This site on YbeY, an endoribonuclease from Bacillota, poses a mixed chemical problem: leucine and valine side chains sit among charged residues and exposed loop backbone. An antibody Fv has to cover the greasy parts without leaving buried polar groups unpaired.

Target sequence: MEITFFDEQDKIELTQQMKEAVKAALGAAERDAGVAACVNLLFTDDEGICALNREFRGIDSATDVLSFPAYELGELLEDSLDEIDAEYIDGRLFLGDIAVSLERAVRQAEEYGHGLVRETAFLALHGTLHLLGYDHMTEQDERQMTGKQRELLDSVSIGRDMDG

Starting Fv: VH: EVQLVQSGAEVKKPGSSVKVSCKASGYTFTRYDMSWVRQAPGQGLEWMGEINPSQGTTYYAQKFQGRVTITADESTSTAYMELSSLRSEDTAVYYCARHGIIRNPGLVYWGQGTLVTVSS VL: NFMLTQPHSVSESPGKTVTISCTRSSGKIIGYDVQWYQQRPGSAPTTVIYRANNRFSGVPDRFSGSIDSSSNSASLTISGLKTEDEADYYCQSYDSSLKSFVFGGGTKLTVL

Predicted complex (target, then binder):
Amino acid sequence: MEITFFDEQDKIELTQQMKEAVKAALGAAERDAGVAACVNLLFTDDEGICALNREFRGIDSATDVLSFPAYELGELLEDSLDEIDAEYIDGRLFLGDIAVSLERAVRQAEEYGHGLVRETAFLALHGTLHLLGYDHMTEQDERQMTGKQRELLDSVSIGRDMDG
Amino acid sequence: EVQLVQSGAEVKKPGSSVKVSCKASGYTFTRYDMSWVRQAPGQGLEWMGEINPSQGTTYYAQKFQGRVTITADESTSTAYMELSSLRSEDTAVYYCARHGIIRNPGLVYWGQGTLVTVSS
Amino acid sequence: NFMLTQPHSVSESPGKTVTISCTRSSGKIIGYDVQWYQQRPGSAPTTVIYRANNRFSGVPDRFSGSIDSSSNSASLTISGLKTEDEADYYCQSYDSSLKSFVFGGGTKLTVL
Repeated sequence: MEITFFDEQDKIELTQQMKEAVKAALGAAERDAGVAACVNLLFTDDEGICALNREFRGIDSATDVLSFPAYELGELLEDSLDEIDAEYIDGRLFLGDIAVSLERAVRQAEEYGHGLVRETAFLALHGTLHLLGYDHMTEQDERQMTGKQRELLDSVSIGRDMDG
Repeated sequence: EVQLVQSGAEVKKPGSSVKVSCKASGYTFTRYDMSWVRQAPGQGLEWMGEINPSQGTTYYAQKFQGRVTITADESTSTAYMELSSLRSEDTAVYYCARHGIIRNPGLVYWGQGTLVTVSS
Repeated sequence: NFMLTQPHSVSESPGKTVTISCTRSSGKIIGYDVQWYQQRPGSAPTTVIYRANNRFSGVPDRFSGSIDSSSNSASLTISGLKTEDEADYYCQSYDSSLKSFVFGGGTKLTVL
């Protein structure tokens, strides 16, 4: 997966280990999806992601990850990228944008007993699967997404459980 | 309208190589991955590998690593599979198959198959 | 890495229902994509089911797919069997750790 990283916060250090874990997780998702792809990934804080959530979703609260798909679900389900005039950058399908709150990632890493490196990759992967159309519709789709996410993280051995 | 047309049947001697072609039409060739799958007489389907035609990235099944080479020519919309050091066990029908997109992760369109016979 | 195990053959009479199983040897099958292919003699395989339970375009609604987490298996069910359903059936999934497609061994369906 080709990733354009943006860091627009100064509260949590975005380490090289975190970026490498994200690249590995998104690379597994790309390989699983069967397309060469690219995304924009914004790291922000609770204030920044709350502003995005308010502006684009009408929700006045912070969250952990937001996704901005370049394509509607129906466009992906029809197996017809040629019909929708899809955007390609250097032969890679542009999927859209992802925003992750690093402040939320730290709190969730502590809550779940994971390292920040694993939690950051988990959230970026979650956002990517959303861009690929996984989170739409039913409880069955949600279970498929959660199962896929867990499989992909395990396949690249992402995890920095410093306590464990 | 999607069509995958493969090269004709081949008879080969042990120790030689074979190169099978797969000409695609009815879609933008570089936007979809292409796999190669073989089937020995009376046997099941066996995935050999795949290519992304735009990036040139390949993946091979461990069994074929070192003997199989998959290539793509964007200018002719043609994928190729070359299998070297042929043995009698390599006698099979060889298929090219185009991947679906993102939410359809299978092999959606198949070529007609190419019989390769390795006889001593 | 895992294997997908299918029965070698199944048979049933026209008008009846048959179920073909596909059991994953390691790791959980639930939450994973499983495809089903039909191959008639002398022909290339064609897609029947994708993502466990979605019928491919043009596939009759008497074909259905399911997952059973308790047996760690996927199933292809064909109701109202017709003689034209006599074929080999393959399940398939993707092994992320090997970056490889995995096929089941195939099941020969005979319609008596």

All structures and binding effects here are computed predictions, with no experimental measurements behind them. Binder residues are marked HC (heavy chain) or LC (light chain), and unmarked residues belong to YbeY. Numbering is sequential along each chain.

The first variant combines HC Arg31→Asn, HC Gln55→Lys and HC His99→Asn. The CDR-H1 arginine forms a salt bridge with Asp82 and leans on Tyr88, the CDR-H2 glutamine touches Ala36 and Arg92 and hydrogen-bonds to the Asp90 backbone, and the CDR-H3 histidine has no steady partner. Against the start, the set is computed to be strongly unfavorable. No reliable pose emerges, though losing the salt bridge plausibly contributes.

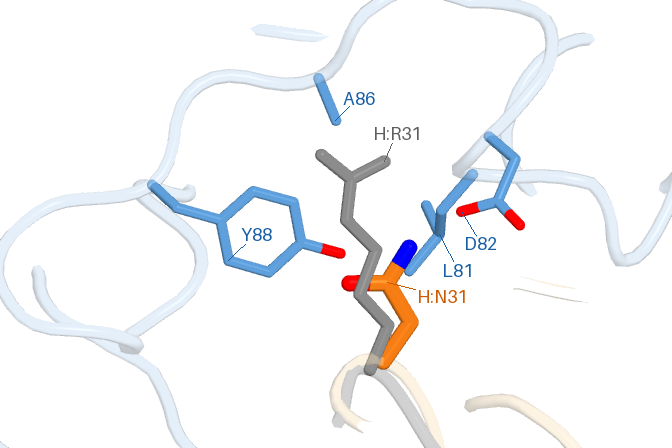
HC Arg31→Asn overlaid on the earlier pose near Asp82 and Tyr88, with the old side chain gray, the new one orange and target residues blue. Only one of the repeated predictions is pictured each time, with dashes for its possible hydrogen bonds; the discussion ignores those that don't recur across predictions.

LC Asp33→Thr removes a CDR-L1 carboxylate that pairs with Lys148 but also lies near Asp32. This swap is computed to be highly unfavorable, leaving the binding mode uncertain. The attraction to the lysine probably outweighs the nearby repulsion.

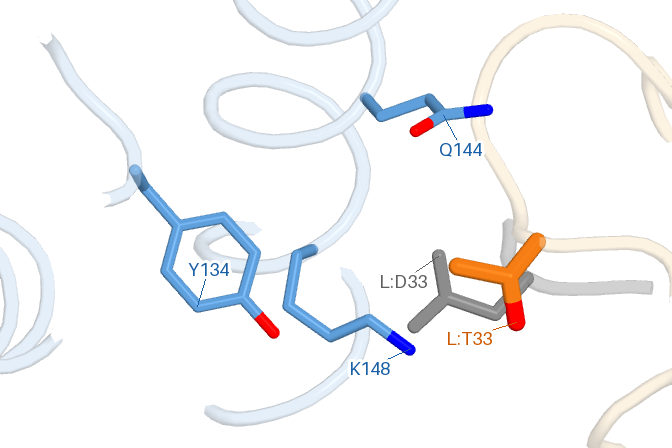
LC Asp33→Thr beside Tyr134, Gln144 and Lys148.

Next come HC Ile101→Gly, HC Val108→Ala and LC Tyr94→Phe. In CDR-H3, the isoleucine rests against Leu76, Asp79 and Leu81, and the valine grazes Asp79. The CDR-L3 tyrosine contacts Arg31 and Asp32, hydrogen-bonding to the former. The combination is computed to be favorable and becomes the current lead. The phenylalanine keeps the packing without the hydrogen bond, the glycine skims Ala33 and Glu78, and the alanine makes no lasting contact. LC Ile30 gains Lys148, while HC Tyr32 loses its bond to the Leu81 backbone. Glycine may let the loop settle more comfortably, but the contacts do not explain the gain.

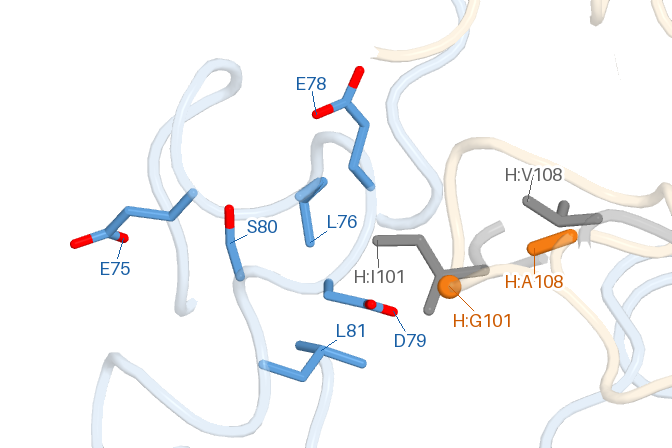
HC Ile101→Gly and HC Val108→Ala near Leu76, Asp79 and Leu81.

HC Gln55→Tyr replaces the amide bonded to the Asp90 backbone, while LC Phe94→Tyr restores the hydroxyl beside Arg31 and Asp32. Relative to the current lead, the pair is computed to be very unfavorable, with no dependable pose. Since the start accommodates LC Tyr94, suspicion falls more on the bulky CDR-H2 ring.

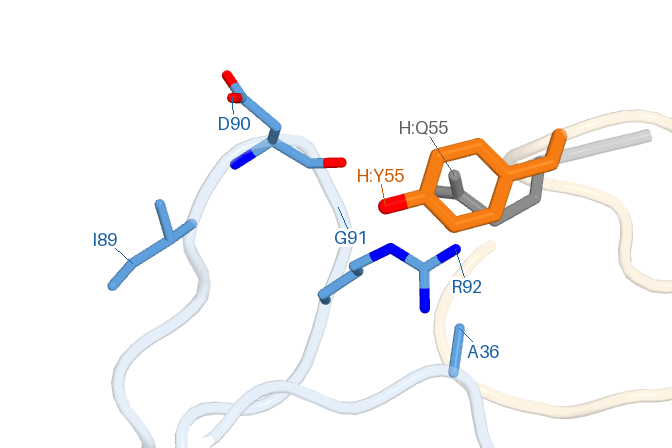
HC Gln55→Tyr on the earlier pose, near Ala36, Asp90 and Arg92.

Another variant pairs HC Gln55→Tyr with HC Arg103→Lys. That CDR-H3 arginine lies against Leu73, Leu76, Leu77 and Gly133, hydrogen-bonding to the glycine's backbone. The computed effect is strongly unfavorable, and the complex cannot be placed confidently. Lysine keeps the charge without the flat guanidinium group, but the tyrosine could equally be responsible.

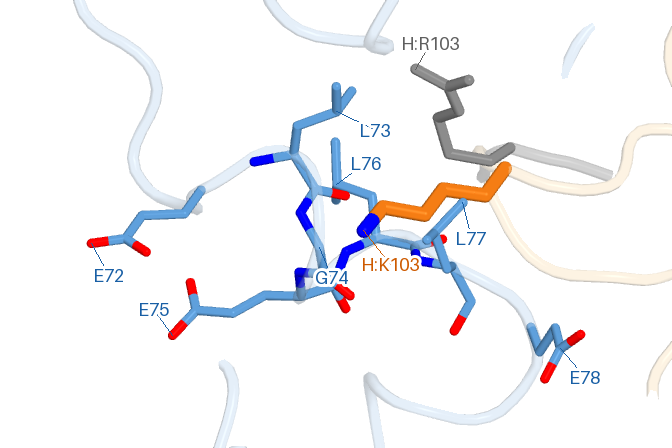
HC Arg103→Lys on the earlier pose, near Leu73, Leu76 and Leu77.

HC Pro105→His and LC Arg51→Ile alter two glancing contacts, the CDR-H3 proline's with Asp32 and the CDR-L2 arginine's with Gly133 and Tyr134. Together they are computed to be favorable, and both carry forward. The histidine hydrogen-bonds to the Asp32 backbone, while the isoleucine has no steady partner. HC Gln55 adds a bond to Arg92, HC Tyr32 meets Leu81, HC Ile102 trades Leu132 for Leu73, and CDR-L1 sheds some packing. Proline cannot donate a hydrogen bond, so the new donor is a plausible contributor.

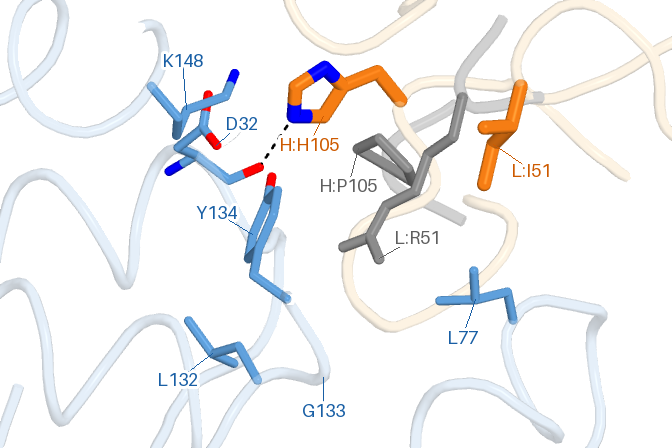
HC Pro105→His and LC Arg51→Ile with Asp32, Gly133 and Tyr134.

HC Asp33→Gly, HC Glu50→Ile and HC Ser54→Gly remove polar groups from CDR-H1 and CDR-H2. The aspartate brushes Gly34, the glutamate has no stable contact in this lead, and the serine bonds to the Gly91 backbone. This variant is computed to be sharply unfavorable and yields no trustworthy pose. The missing hydroxyl and floppier loops are both possible causes.

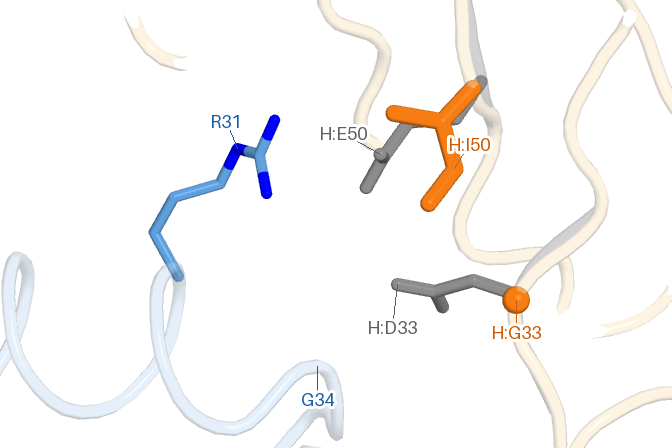
HC Glu50→Ile and HC Asp33→Gly on the earlier pose, near Arg31 and Gly34.

Now take HC Thr28→Arg, HC Arg31→Leu and HC Ile102→Leu. The first two positions hold Asp82 through hydrogen bonds and a salt bridge, and the isoleucine nestles among Val35, Leu73, Leu81 and Leu93. The result is computed to be heavily unfavorable, with no settled geometry. Disrupting the grip on Asp82 seems a likely cause, although leucine's different branching could also matter.

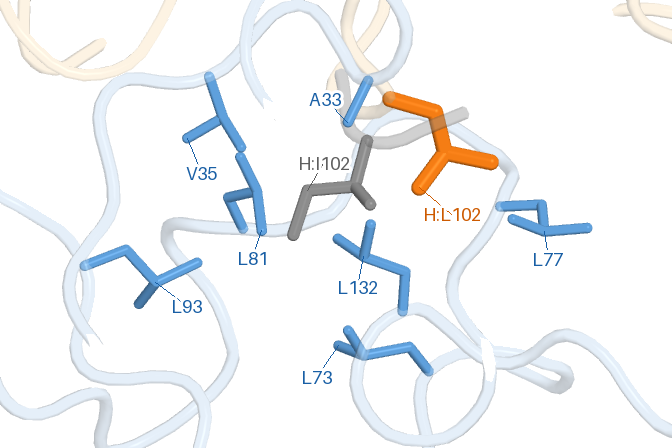
HC Ile102→Leu on the earlier pose, among Val35, Leu73, Leu81 and Leu93.

HC Tyr32→Phe takes the hydroxyl off a ring lying against Leu81 and Asp82, and HC Gln55→Lys replaces the amide bonded to Asp90 and Arg92. These swaps are computed to be strongly unfavorable. Without a credible pose the reason is tentative, but lysine would bring positive charge close to Arg92.

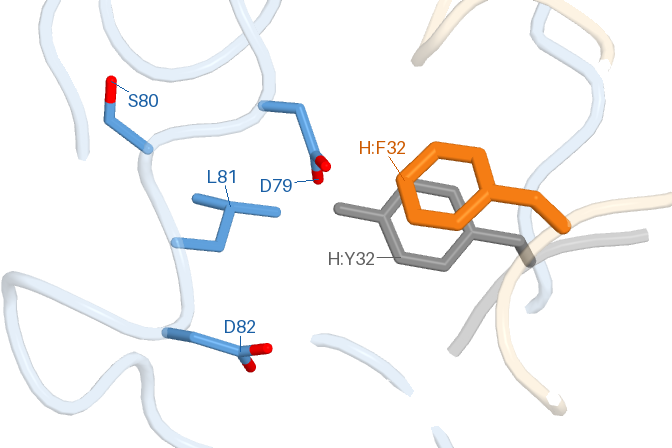
HC Tyr32→Phe beside Asp79, Leu81 and Asp82.

HC Arg103→Leu is tried alone. In the current lead, the arginine contacts Leu132 and Tyr134 and bonds to the backbones of Ala33 and Gly133. The swap is computed to be unfavorable by a wide margin. Leucine retains that packing and the main-chain bond to Ala33, and LC Tyr50 picks up Leu77, but the Gly133 bond disappears. Hydrophobic bulk apparently cannot replace arginine's polar tip.

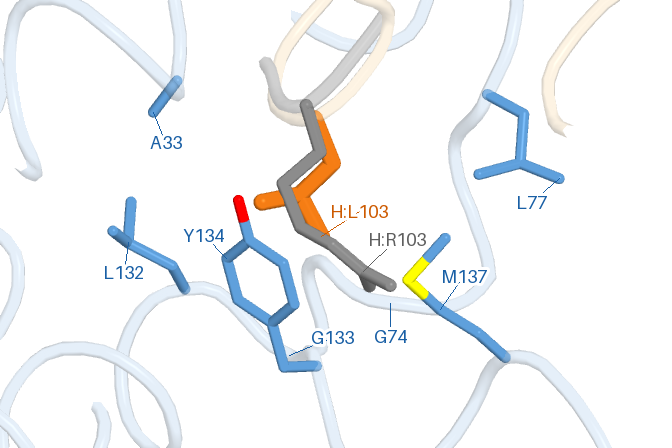
HC Arg103→Leu with Ala33, Leu132, Gly133 and Tyr134.

The next set is HC Thr28→Leu, HC Gly101→Asn and LC Tyr50→Asn. The threonine bonds to Asp82, the glycine lightly touches Ala33 and Leu81, and the framework tyrosine rests on Glu78. Its computed effect is very unfavorable, and no clear pose results. Lost contacts or crowding in CDR-H3 could account for it.

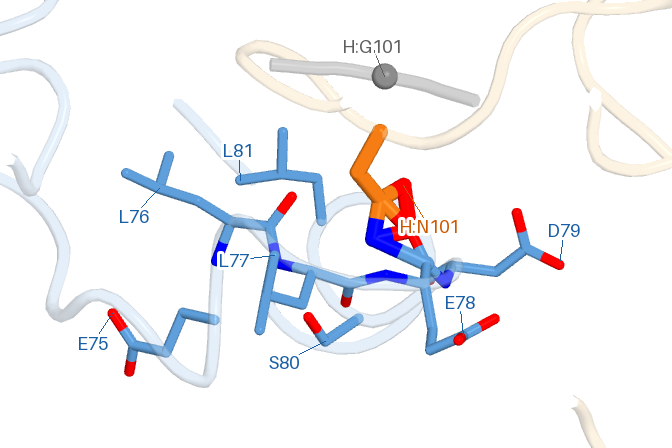
HC Gly101→Asn near Leu76, Glu78 and Leu81.

LC Phe94→Pro replaces a ring that now only grazes Arg31 and Asp32. The change is computed to be strongly unfavorable. Proline makes faint contact with Asp32 and Glu151, and CDR-L1 gains some packing, but LC Asp33 ends up near the like-charged Asp32. That repulsion, or proline's constraint on the CDR-L3 backbone, may be the cost.

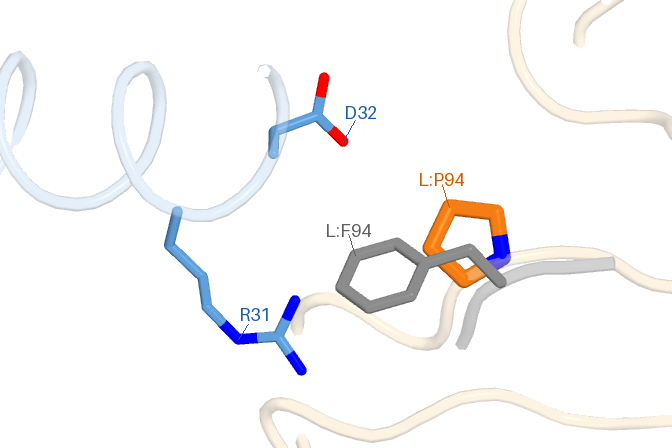
LC Phe94→Pro beside Arg31 and Asp32.

HC His99→Arg lengthens a CDR-H3 side chain that has no regular target contact. This one is computed to be favorable and joins the current lead. Arginine hydrogen-bonds to the Asp32 backbone despite approaching the positive Arg31. HC Tyr32 also bonds to Asp79 and HC Asp33 settles against Gly34, while HC Ile102 leaves Leu73. The extra reach seems worth the repulsion.

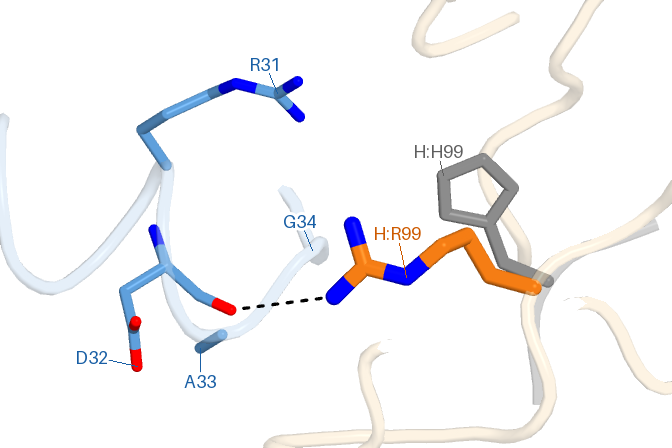
HC His99→Arg with Arg31, Asp32 and Gly34.

HC Arg31→Trp, HC Ser54→His and HC Arg99→Tyr put rings in place of the partners of Asp82, the Gly91 backbone and the Asp32 backbone, respectively. The trio is computed to be highly unfavorable, with no convincing placement. The rings probably cannot reproduce those polar contacts, though their individual effects are unknown.

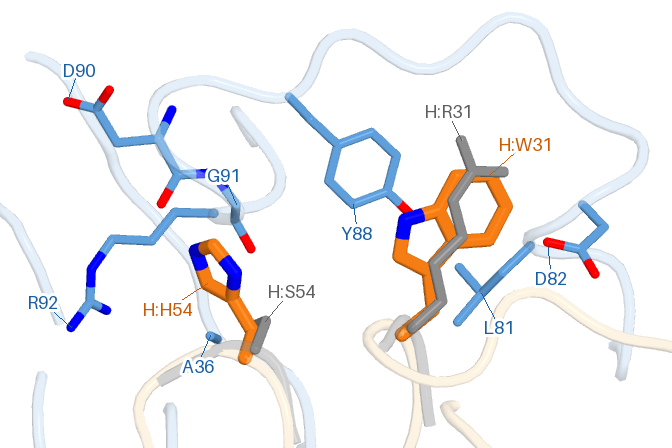
HC Arg31→Trp and HC Ser54→His on the earlier pose, near Asp82, Tyr88 and Gly91.

With HC Thr28→Asn, HC Tyr109→Asn and LC Gly31→Leu, the outgoing residues respectively bond to Asp82, bond to Asp79 and skim Gln144. A large unfavorable effect is computed. Both side-chain hydrogen bonds vanish, although HC Asn28 keeps its backbone bond. The leucine reaches Gly147, and HC Ile102 and LC Tyr32 gain contacts, but HC Tyr32 loses its Leu81 bond and HC Arg103 releases Leu132. The new contacts appear to be poor compensation.

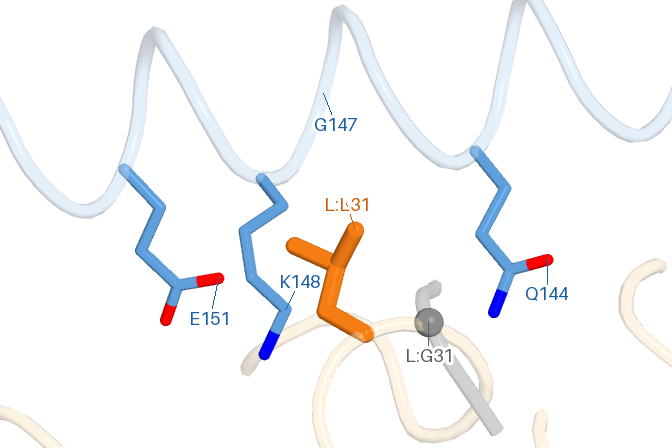
LC Gly31→Leu near Gln144, Gly147 and Lys148.

HC Asp33→Asn neutralizes the residue against Gly34, while HC Gly100→Ala and HC Gly101→Asn enlarge glycines that between them brush Glu78, Asp79 and Ala33. This variant is computed to be unfavorable. HC Asn33 still meets Gly34, HC Ala100 has no steady contact, and HC Asn101 lies against Leu76, Leu77 and Glu78. However, HC Ile102 loses Leu81 and HC Arg103 loses its Ala33 bond, suggesting that the added bulk displaces the loop.

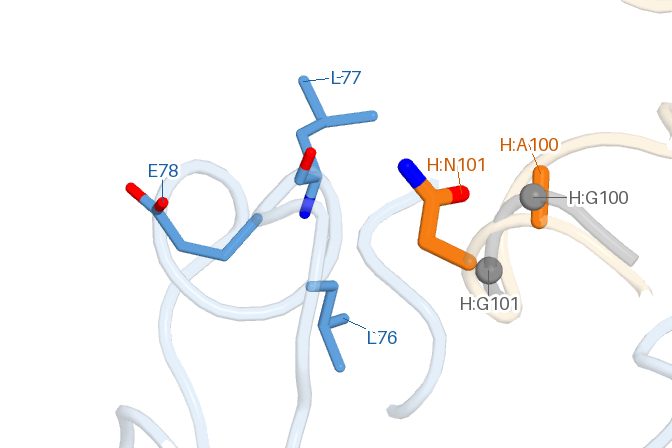
HC Gly101→Asn and HC Gly100→Ala beside Leu76, Leu77 and Glu78.

The best design overall carries HC His99→Arg, HC Ile101→Gly, HC Pro105→His, HC Val108→Ala, LC Arg51→Ile and LC Tyr94→Phe. It is computed to be far more favorable than the start, with a confidently predicted interface.

Final sequence: VH: EVQLVQSGAEVKKPGSSVKVSCKASGYTFTRYDMSWVRQAPGQGLEWMGEINPSQGTTYYAQKFQGRVTITADESTSTAYMELSSLRSEDTAVYYCARRGGIRNHGLAYWGQGTLVTVSS VL: NFMLTQPHSVSESPGKTVTISCTRSSGKIIGYDVQWYQQRPGSAPTTVIYIANNRFSGVPDRFSGSIDSSSNSASLTISGLKTEDEADYYCQSFDSSLKSFVFGGGTKLTVL

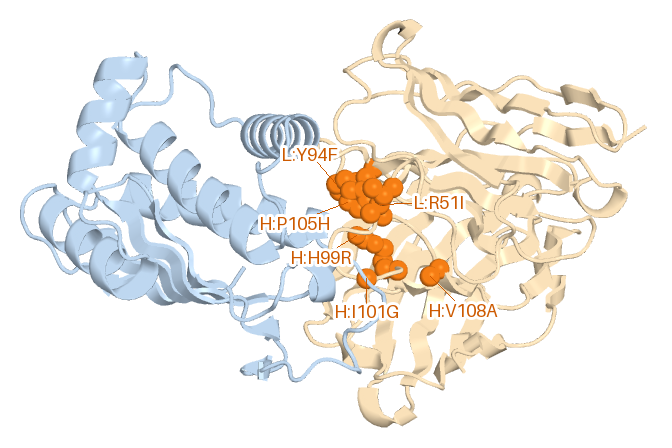
The final complex, with YbeY pale blue, the Fv pale orange and side chains that differ from the start as orange spheres.

The predictions favor a small hydrophobic center surrounded by well-placed polar groups. HC Ile102 covers Val35, Leu76 and Leu81, HC Arg103 bonds to the Leu132 and Gly133 backbone, and HC Arg99 and HC His105 offer donors to Asp32. The acidic loop is met by hydroxyls and positive charges: HC Thr28 and HC Arg31 at Asp82, and HC Tyr32, HC Arg98 and HC Tyr109 at Asp79. Neutral, polar HC Ser54 and HC Gln55 suit the backbone at Gly91 and Asp90, while acidic HC Glu50 and the rings of HC Tyr59 and LC Phe94 surround Arg31.

Single swaps give the firmest support, favoring arginine at HC 99 and HC 103, phenylalanine over proline at LC 94 and, at least in the starting design, aspartate at LC 33. More tentatively, the combined swaps argue against enlarging the glycines at HC 100 and HC 101, placing a ring or positive charge at HC 55, or trading the hydrogen bonds to Asp79 and Asp82 for extra packing.